# Shaping an antibody interface against a plant Sm protein

A phenylalanine on a β-strand lay at the center of this binding site, with acidic side chains around the edges. The target was an Sm domain-containing protein from flowering plants (Mesangiospermae), and the binder was an antibody Fv. All structures and binding effects described here were predicted, and none was measured.

Target sequence: MSSGGAEKASGGVGGGSVKTPADFLKSIRGRPVVVKLNSGVDYRGILACLDGYMNIAMEQTEEYVNGQLKNKYGDAFIRGNNVLYISTSKRTLGDGA

Starting binder: VH: QVQLQQSGPRLVRPSQTLSLTCAISGDSPEESFSYISWIRQSPSRGLEWLGRTFLFSEPINYYAVSVKSRITVNPDTSRNQFTLQLNSVTPEDTALYYCARTIKESDKFRERTYWGQGTLVTVSS VL: QSALTQPASVSGSPGQSITISCTGTSSNVIRYNQVSWYQQHPDKAPKVLLYDEKPSSSGVSSRFSGSKSGNTASLTISGLQAEDQADYHCSSSLASMRQVFGGGTKLTVL

Modelled complex:
């Protein structure tokens, strides 16, 4: 088990036990997510952490515009004021090995 | 212009605590994220990442597994200073120690990294 | 015991192209992460050249290019020049915002 402050991606408790938006966000740490910006751009990757201002740190991050991959960033940071929403993703990072 | 100035002793005895400070000056973009990393280099081990402080609204520390039981980074964001402490040092900790600041700008695919001047620390009796 | 392996040394003559490899213990270290390349001259701090296949700044010569395939990232230096003689390091991310470096490659220009 790695240490470093991030939760393991071992299947959070999202869904059935989530009571608040904050509970949902905690439950999806370490999971694949899509972060949609107000601009319409999507960032897809692994949610590493977020703060109370919705600033987001992601790993293995890809930028999509109109469904097309535009950039890969690895570690990426997104200002919360630009975030429209966060949703879980069915993207299976690492499966192509 | 971002500048990093390192300070600390060059000689430390075995079993003592190695302590190095990284003082950061210069402008950073308002809409950027940054983290401060500690990296050391020796002939036998090459470059070795030790840890980083990620600057969100509160500092978040991440440490390399190889040193996590002995390492602490103490951020002083009011003075823009970051202090590395490595406990219980041995001669294997002899290395050139760097701090580095990485700034990620709004364009997402671009980042800039600024390095301190390096501090050669020798651990011997 | 780095998760990234580089050859210890490579050499080439002026004008040639050379390639330095960086192989991960798994494809996650290479394929799904940004692999960075650093150039280090003697007695200097490392200087980042590439983030994946993209130059770190407009000041990085187009003679430096990067590629990735499966478990391996590669740095190619074309039109080799005497000032390219340096140590070259790759790095990538590990889980939980951690970083790893390869062992480094000493490039000798003949």
């Amino acid at each position: 088990m790695s240490s470093g402050g991030a939760e393991k991606a071992s299947g959070g408790v999202g869904g059935g036990s989530v009571k608040t938006p904050a509970d949902f966000l905690k439950s999806i740490r370490g999971r694949p997510v899509v972060v949609k910006l107000n601009s319409g751009v999507d960032y897809r990757g692994i949610l590493a952490c977020l703060d109370g201002y919705m600033n987001i740190a992601m790993e293995q991050t890809e930028e999509y515009v109109n469904g097309q991959l535009k950039n890969k960033y690895g570690d990426a940071f997104i200002r919360g004021n630009n975030v429209l929403y966060i949703s879980t993703s069915k993207r299976t990072l690492g499966d192509g090995a | 212009q971002v500048q990093l100035q390192q300070s600390g002793p060059r000689l430390v005895r075995p079993s003592q605590t190695l302590s190095l400070t990284c003082a950061i000056s210069g402008d950073s973009p308002e809409e950027s994220f940054s983290y401060i990393s500690w990296i050391r280099q020796s002939p036998s081990r090459g470059l070795e990442w030790l840890g980083r402080t990620f600057l969100f609204s509160e500092p978040i520390n991440y440490y390399a597994v190889s040193v996590k039981s002995r390492i602490t980074v103490n951020p002083d964001t009011s003075r823009n200073q970051f202090t590395l402490q490595l406990n219980s040092v041995t001669p294997e900790d002899t290395a050139l120690y760097y701090c580095a600041r990485t700034i990620k700008e709004s364009d997402k695919f671009r980042e800039r990294t600024y390095w301190g001047q390096g501090t050669l620390v020798t651990v011997s009796s | 015991q780095s998760a990234l392996t580089q050859p210890a040394s490579v050499s080439g003559s002026p004008g040639q192209s050379i390639t330095i490899s960086c192989t991960g213990t798994s494809s996650n270290v290479i394929r799904y992460n940004q692999v960075s390349w650093y150039q280090q001259h003697p007695d200097k701090a490392p200087k980042v050249l590439l983030y994946d296949e993209k130059p770190s700044s407009s000041g990085v010569s187009s003679r430096f290019s990067g590629s990735k395939s499966g478990n391996t990232a590669s740095l190619t230096i074309s039109g080799l020049q005497a000032e390219d003689q340096a140590d070259y390091h790759c790095s990538s991310s590990l889980a939980s915002m951690r970083q790893v470096f390869g062992g480094g490659t000493k490039l000798t220009v003949l």

Binder residues are marked HC (heavy chain) or LC (light chain) and numbered sequentially along each chain; unmarked residues belong to the target. Initially, HC Phe33, HC Tyr35, HC Phe54, HC Lys104 and LC Met97 surrounded the central Phe77. Each design was made from, and compared with, the best so far, called the parent sequence.

## 1. HC R52H and LC M97H

HC Arg52 grazed Asp75, while LC Met97 lay against Ala48 and Phe77 and hydrogen-bonded through its backbone to Glu59. Swapping both for histidine was computed to be unfavorable. No reliable pose emerged, leaving the cause unclear.

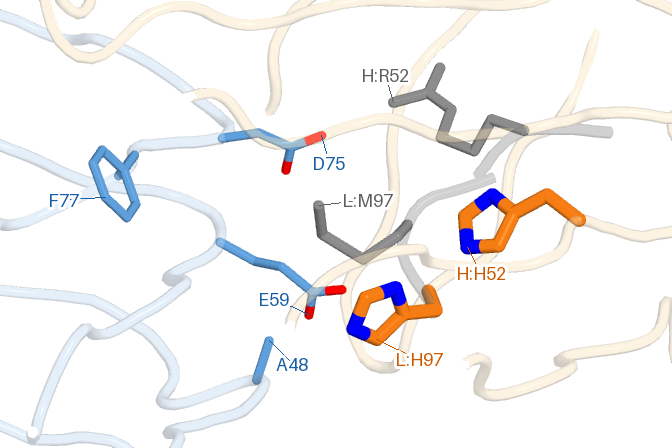
LC M97H and HC R52H are shown near Ala48, Glu59, Asp75 and Phe77, with old side chains gray, new ones orange and target residues blue. Throughout, dashed lines are the polar contacts of just the one model drawn; the text counts only contacts that most of the models share.

## 2. HC F56H and LC Q34V

HC Phe56 covered a patch formed by Cys49, Leu50, Asp51, Asn55 and Ile56, and LC Gln34 met Tyr73. This design was far inferior by the score and could not be placed with confidence. Histidine may have been too polar for the patch, although neither swap was tested alone.

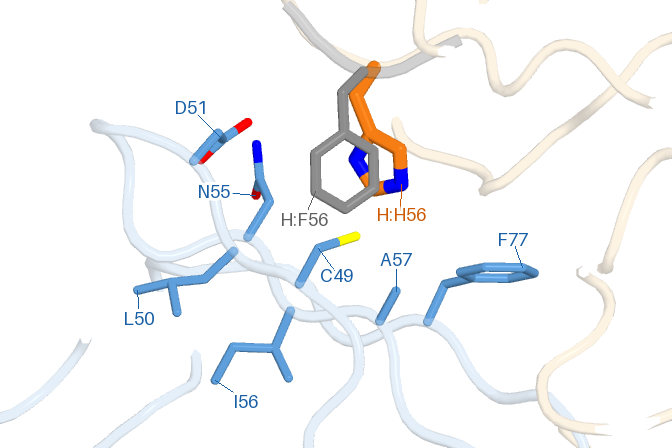
HC F56H is laid onto the parent pose beside Cys49, Asp51, Asn55 and Ile56.

## 3. LC R31G

LC Arg31, in the first light-chain loop, had no lasting contact with the target. Its replacement was computed to be neutral, and the parent sequence stayed. Glycine found no partner either, suggesting that this side chain contributed little.

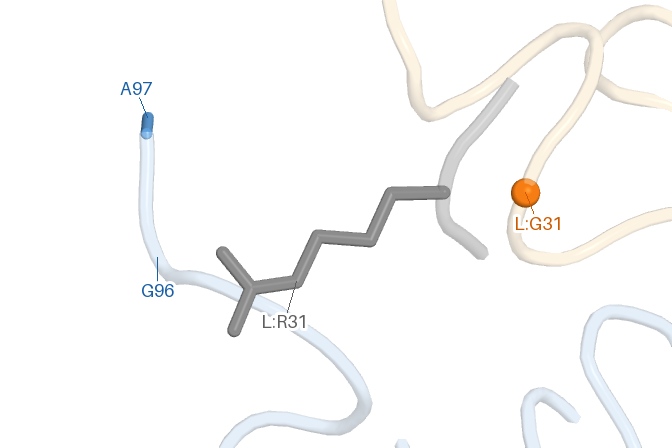
LC R31G appears near target Gly96 and Ala97.

## 4. LC Q34F

LC Gln34 rested against Tyr73. With phenylalanine there, the design was level by the score and was not kept. The pose shifted, and the ring met Gln60, Glu62, Lys72 and Gly74. HC Arg52 gained a salt bridge to Glu59, but hydrogen bonds to Asp51 and Glu59 disappeared, so gains and losses may have cancelled.

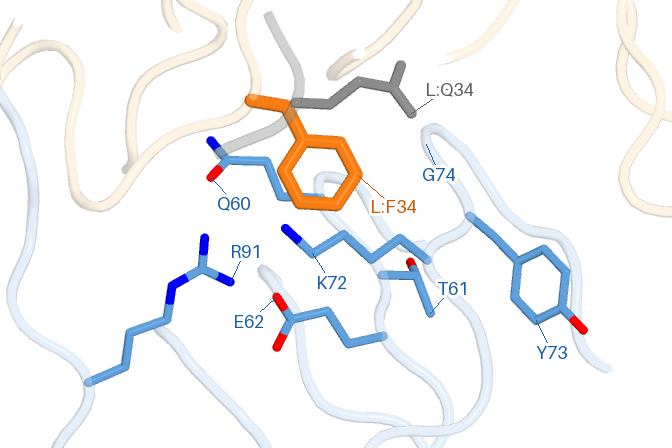
LC Q34F is shown near Gln60, Glu62, Lys72 and Tyr73, with the old binder laid onto the new pose.

## 5. LC P55R and LC A95R

LC Pro55 made no persistent contact, and LC Ala95 only brushed Glu59. The double arginine design was expected to be a much stronger binder and became the parent sequence.

In a shifted pose, LC Arg95 lay against Ile46, LC Arg55 grazed Tyr73, HC Phe109 reached Phe77, and LC Asn33 hydrogen-bonded to Gln60. Long, positive side chains plausibly suited this acidic site, though the credit could not be divided between them.

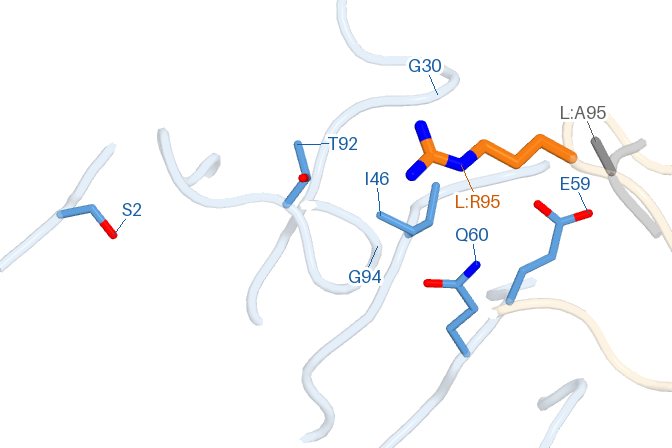
LC A95R is drawn with Gly30, Ile46, Glu59 and Gln60.

## 6. HC F56R and LC M97H

HC Phe56 occupied the patch around Ile56, while LC Met97 touched Ala48 and Glu59. Together, these swaps were expected to hurt greatly. No dependable pose resulted; the cost of burying arginine's charge was one possible reason.

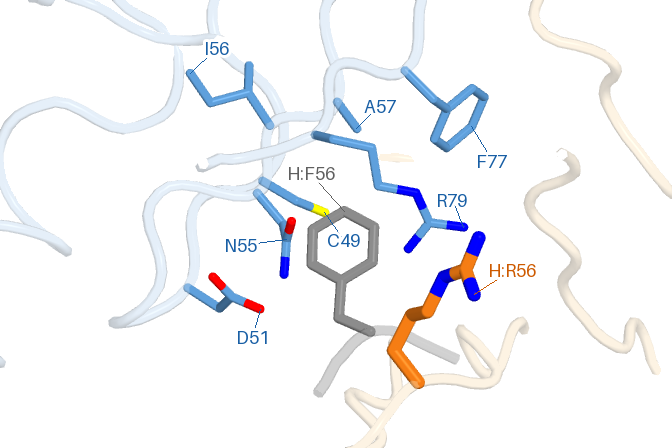
HC F56R is overlaid on the parent pose near Cys49, Asp51, Ile56 and Ala57.

## 7. HC F109W and LC L94K

HC Phe109 nestled among Tyr43, Tyr73, Ala76 and Phe77, whereas LC Leu94 scarcely reached Glu59. The pair was computed to be strongly unfavorable, and the binding geometry was uncertain. Tryptophan may have crowded the aromatic cluster, but the lysine could also have been responsible.

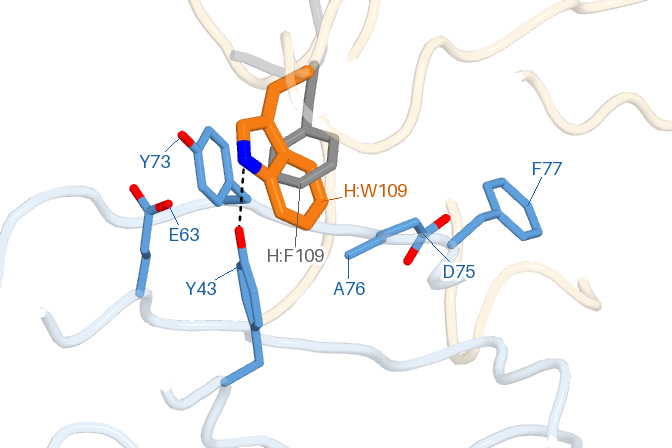
HC F109W is shown among Tyr43, Tyr73, Ala76 and Phe77.

## 8. LC S93N and LC S96R

In this parent sequence, LC Ser93 lacked a steady partner, and the backbone of LC Ser96 bonded to Glu59. Predicted binding was essentially unchanged, so neither swap was retained. LC Asn93 brushed Asp75, and LC Arg96 preserved the backbone bond, which apparently did not require serine.

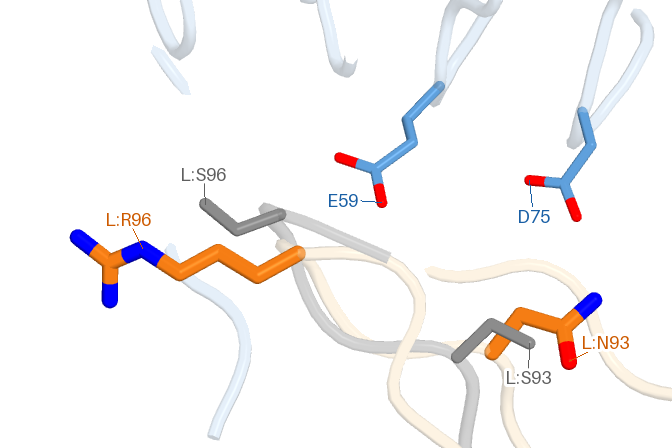
LC S96R and LC S93N appear beside Glu59 and Asp75.

## 9. HC F56I and HC R112S

HC Phe56 spanned the patch from Cys49 to Ala57, while HC Arg112 had no stable target contact. This design was expected to be a weaker binder. HC Ile56 touched only Asp51, and HC Phe109 left Phe77. The lost packing probably outweighed a regained salt bridge between HC Glu31 and Arg79.

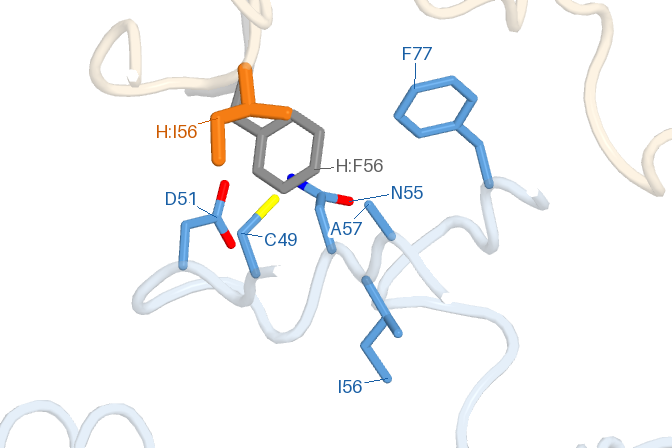
HC F56I is drawn with Cys49, Asp51, Asn55 and Ala57.

## 10. HC S57G

HC Ser57 leaned on Tyr53. Removing its side chain was computed to make little difference, and serine stayed. HC Gly57 hydrogen-bonded through its backbone to Asp51, perhaps offsetting the missing tyrosine contact.

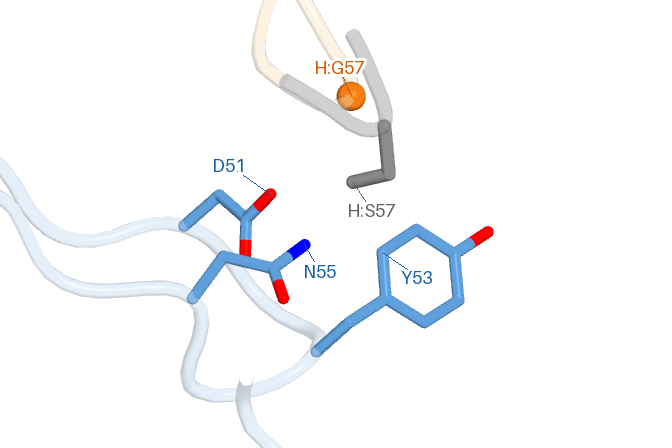
HC S57G is shown beside Asp51, Tyr53 and Asn55.

## 11. HC F54L

HC Phe54 pressed against Cys49, Ala57 and Phe77. The swap to leucine was expected to help and entered the parent sequence. HC Leu54 only skimmed Cys49 and Ala57, so its contacts did not explain the gain. A smaller hydrophobic residue may have let neighboring rings settle more comfortably.

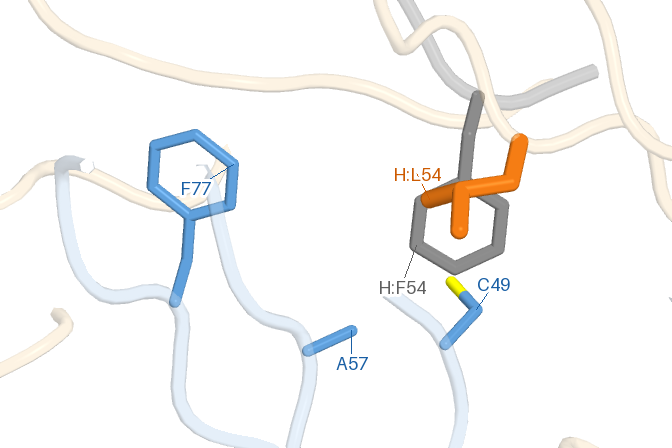
HC F54L appears with Cys49, Ala57 and Phe77.

## 12. HC K104S and LC R95L

HC Lys104 lay along Asp75 and hydrogen-bonded to its backbone; LC Arg95 touched target Ile46 and Leu93. By the score, this design was far inferior. The binder adopted a different pose, with HC Ser104 grazing Arg79 and LC Leu95 meeting Tyr43 and bonding backbone to backbone with Phe77. Losing both positive charges may have undermined the earlier orientation.

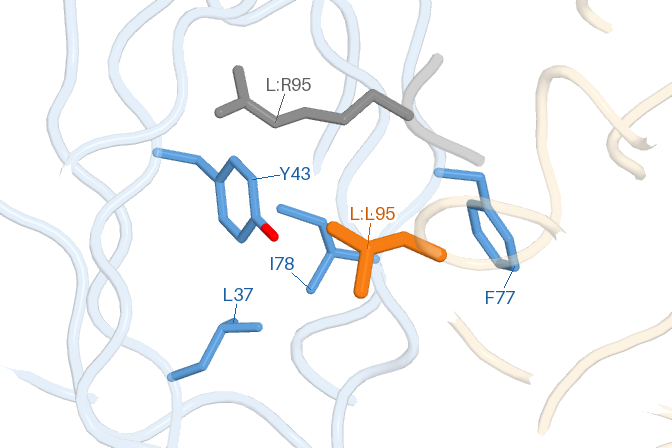
LC R95L is shown near Leu37, Tyr43, Phe77 and Ile78, with the old binder laid onto the new pose.

## 13. LC R55T and LC R95K

LC Arg55 rested on Tyr73, and LC Arg95 on target Ile46 and Leu93. Replacing both was computed to be unfavorable. LC Thr55 had no steady contact, LC Lys95 moved to target Ala97, and LC Asp52 lost its bond to Gly74. Arginine's reach may therefore have mattered at either or both positions.

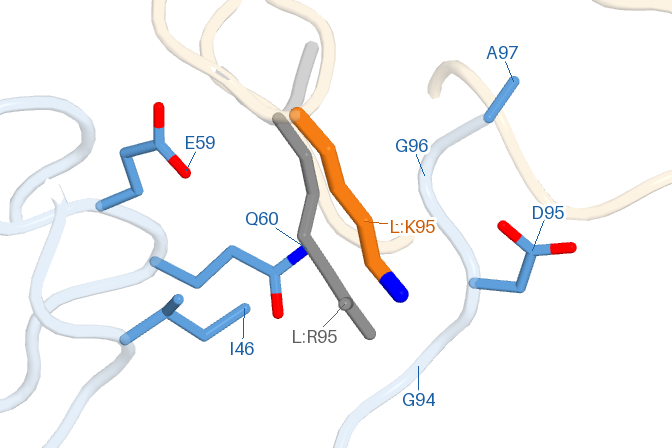
LC R95K is drawn near target Ile46, Glu59 and Ala97.

## 14. HC F56E

HC Phe56 now contacted Phe77 as well as the patch around Ile56. With glutamate there, the design was expected to be a much weaker binder. The pose shifted, HC Glu56 barely reached Asp51 and Asn55, and HC Phe109 left Phe77 and Ile78. This lone swap probably both removed nonpolar packing and introduced repulsion from Asp51.

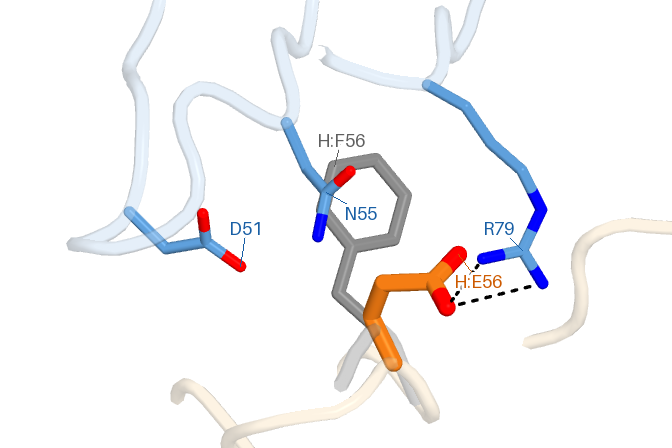
HC F56E appears near Asp51, Asn55 and Arg79, with the old binder overlaid on the new pose.

## 15. HC F56I and LC D52S

HC Phe56 covered the same patch, while LC Asp52 touched Tyr73 and bonded to the Gly74 backbone. These swaps were expected to hurt. HC Ile56 again reached only Asp51, and LC Ser52 held no lasting contact. As in design 9, a branched aliphatic group seemed a poor substitute for the flat ring, though a second swap again clouded the comparison.

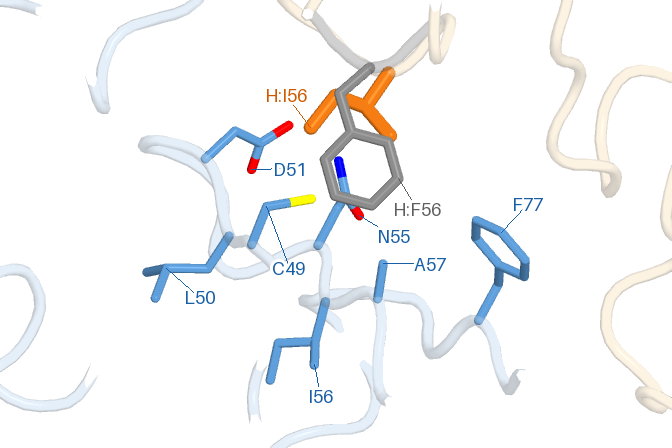
HC F56I is shown against Cys49, Leu50, Asp51 and Phe77.

## 16. LC L94Q and LC Q99Y

LC Leu94 lightly touched Glu59, and LC Gln99 had no regular partner. The design was superior by the score, and both swaps were kept. LC Gln94 still only brushed Glu59, but LC Tyr99 hydrogen-bonded to Asp75. Salt bridges formed from HC Arg52 to Asp75 and from LC Arg95 to Glu59. This polar network plausibly outweighed some packing lost by HC Phe56 and HC Lys104.

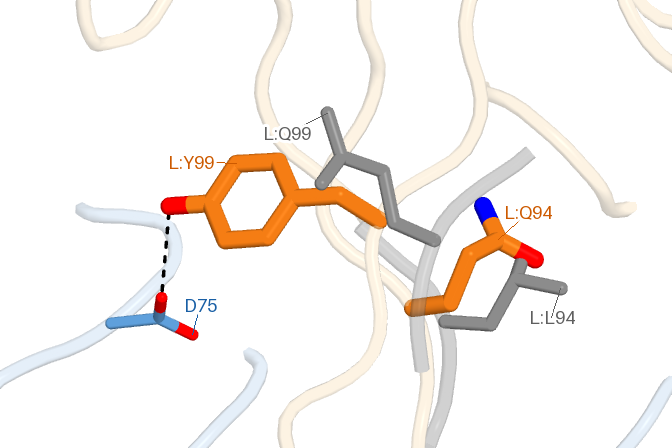
LC L94Q and LC Q99Y are drawn with Asp75.

## What the target wanted

Design 16 was the best overall and was expected to be a much stronger binder than the start. It carried HC F54L together with LC P55R, L94Q, A95R and Q99Y.

Final binder: VH: QVQLQQSGPRLVRPSQTLSLTCAISGDSPEESFSYISWIRQSPSRGLEWLGRTLLFSEPINYYAVSVKSRITVNPDTSRNQFTLQLNSVTPEDTALYYCARTIKESDKFRERTYWGQGTLVTVSS VL: QSALTQPASVSGSPGQSITISCTGTSSNVIRYNQVSWYQQHPDKAPKVLLYDEKRSSSGVSSRFSGSKSGNTASLTISGLQAEDQADYHCSSSQRSMRYVFGGGTKLTVL

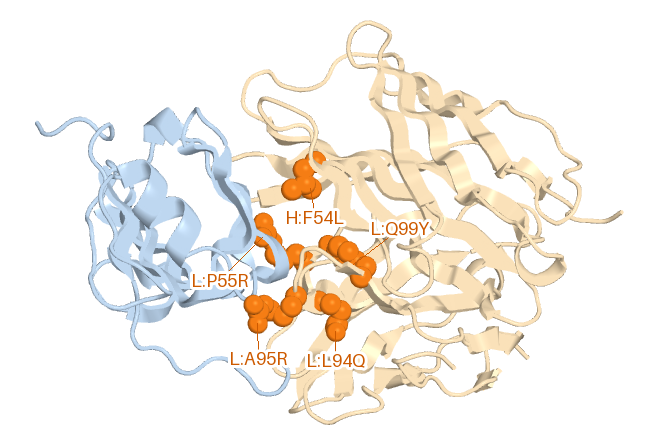
The final complex is shown with the target pale blue, the binder pale orange and side chains that differ from the start as orange spheres.

The predictions favored an aromatic core: HC Phe56 on the patch around Ile56, HC Phe109 among Tyr43, Tyr73 and Phe77, and HC Phe33 and HC Tyr35, which were never varied, against Phe77. At HC position 54, they preferred the smaller leucine.

Around that core, they favored long positive or hydrogen-bonding side chains, with LC Arg95 at Ile46 and Glu59, LC Arg55 on Tyr73, and HC Arg52 and LC Tyr99 facing Asp75. That evidence came from paired swaps. LC positions 31, 93 and 96 and HC position 57 tolerated the changes tried.

The predictions argued most clearly against replacing HC Phe56, particularly with an acidic residue. Less directly, they also disfavored enlarging HC Phe109, putting histidine in place of LC Met97, and stripping positive side chains from the contacts with the target's acidic rim.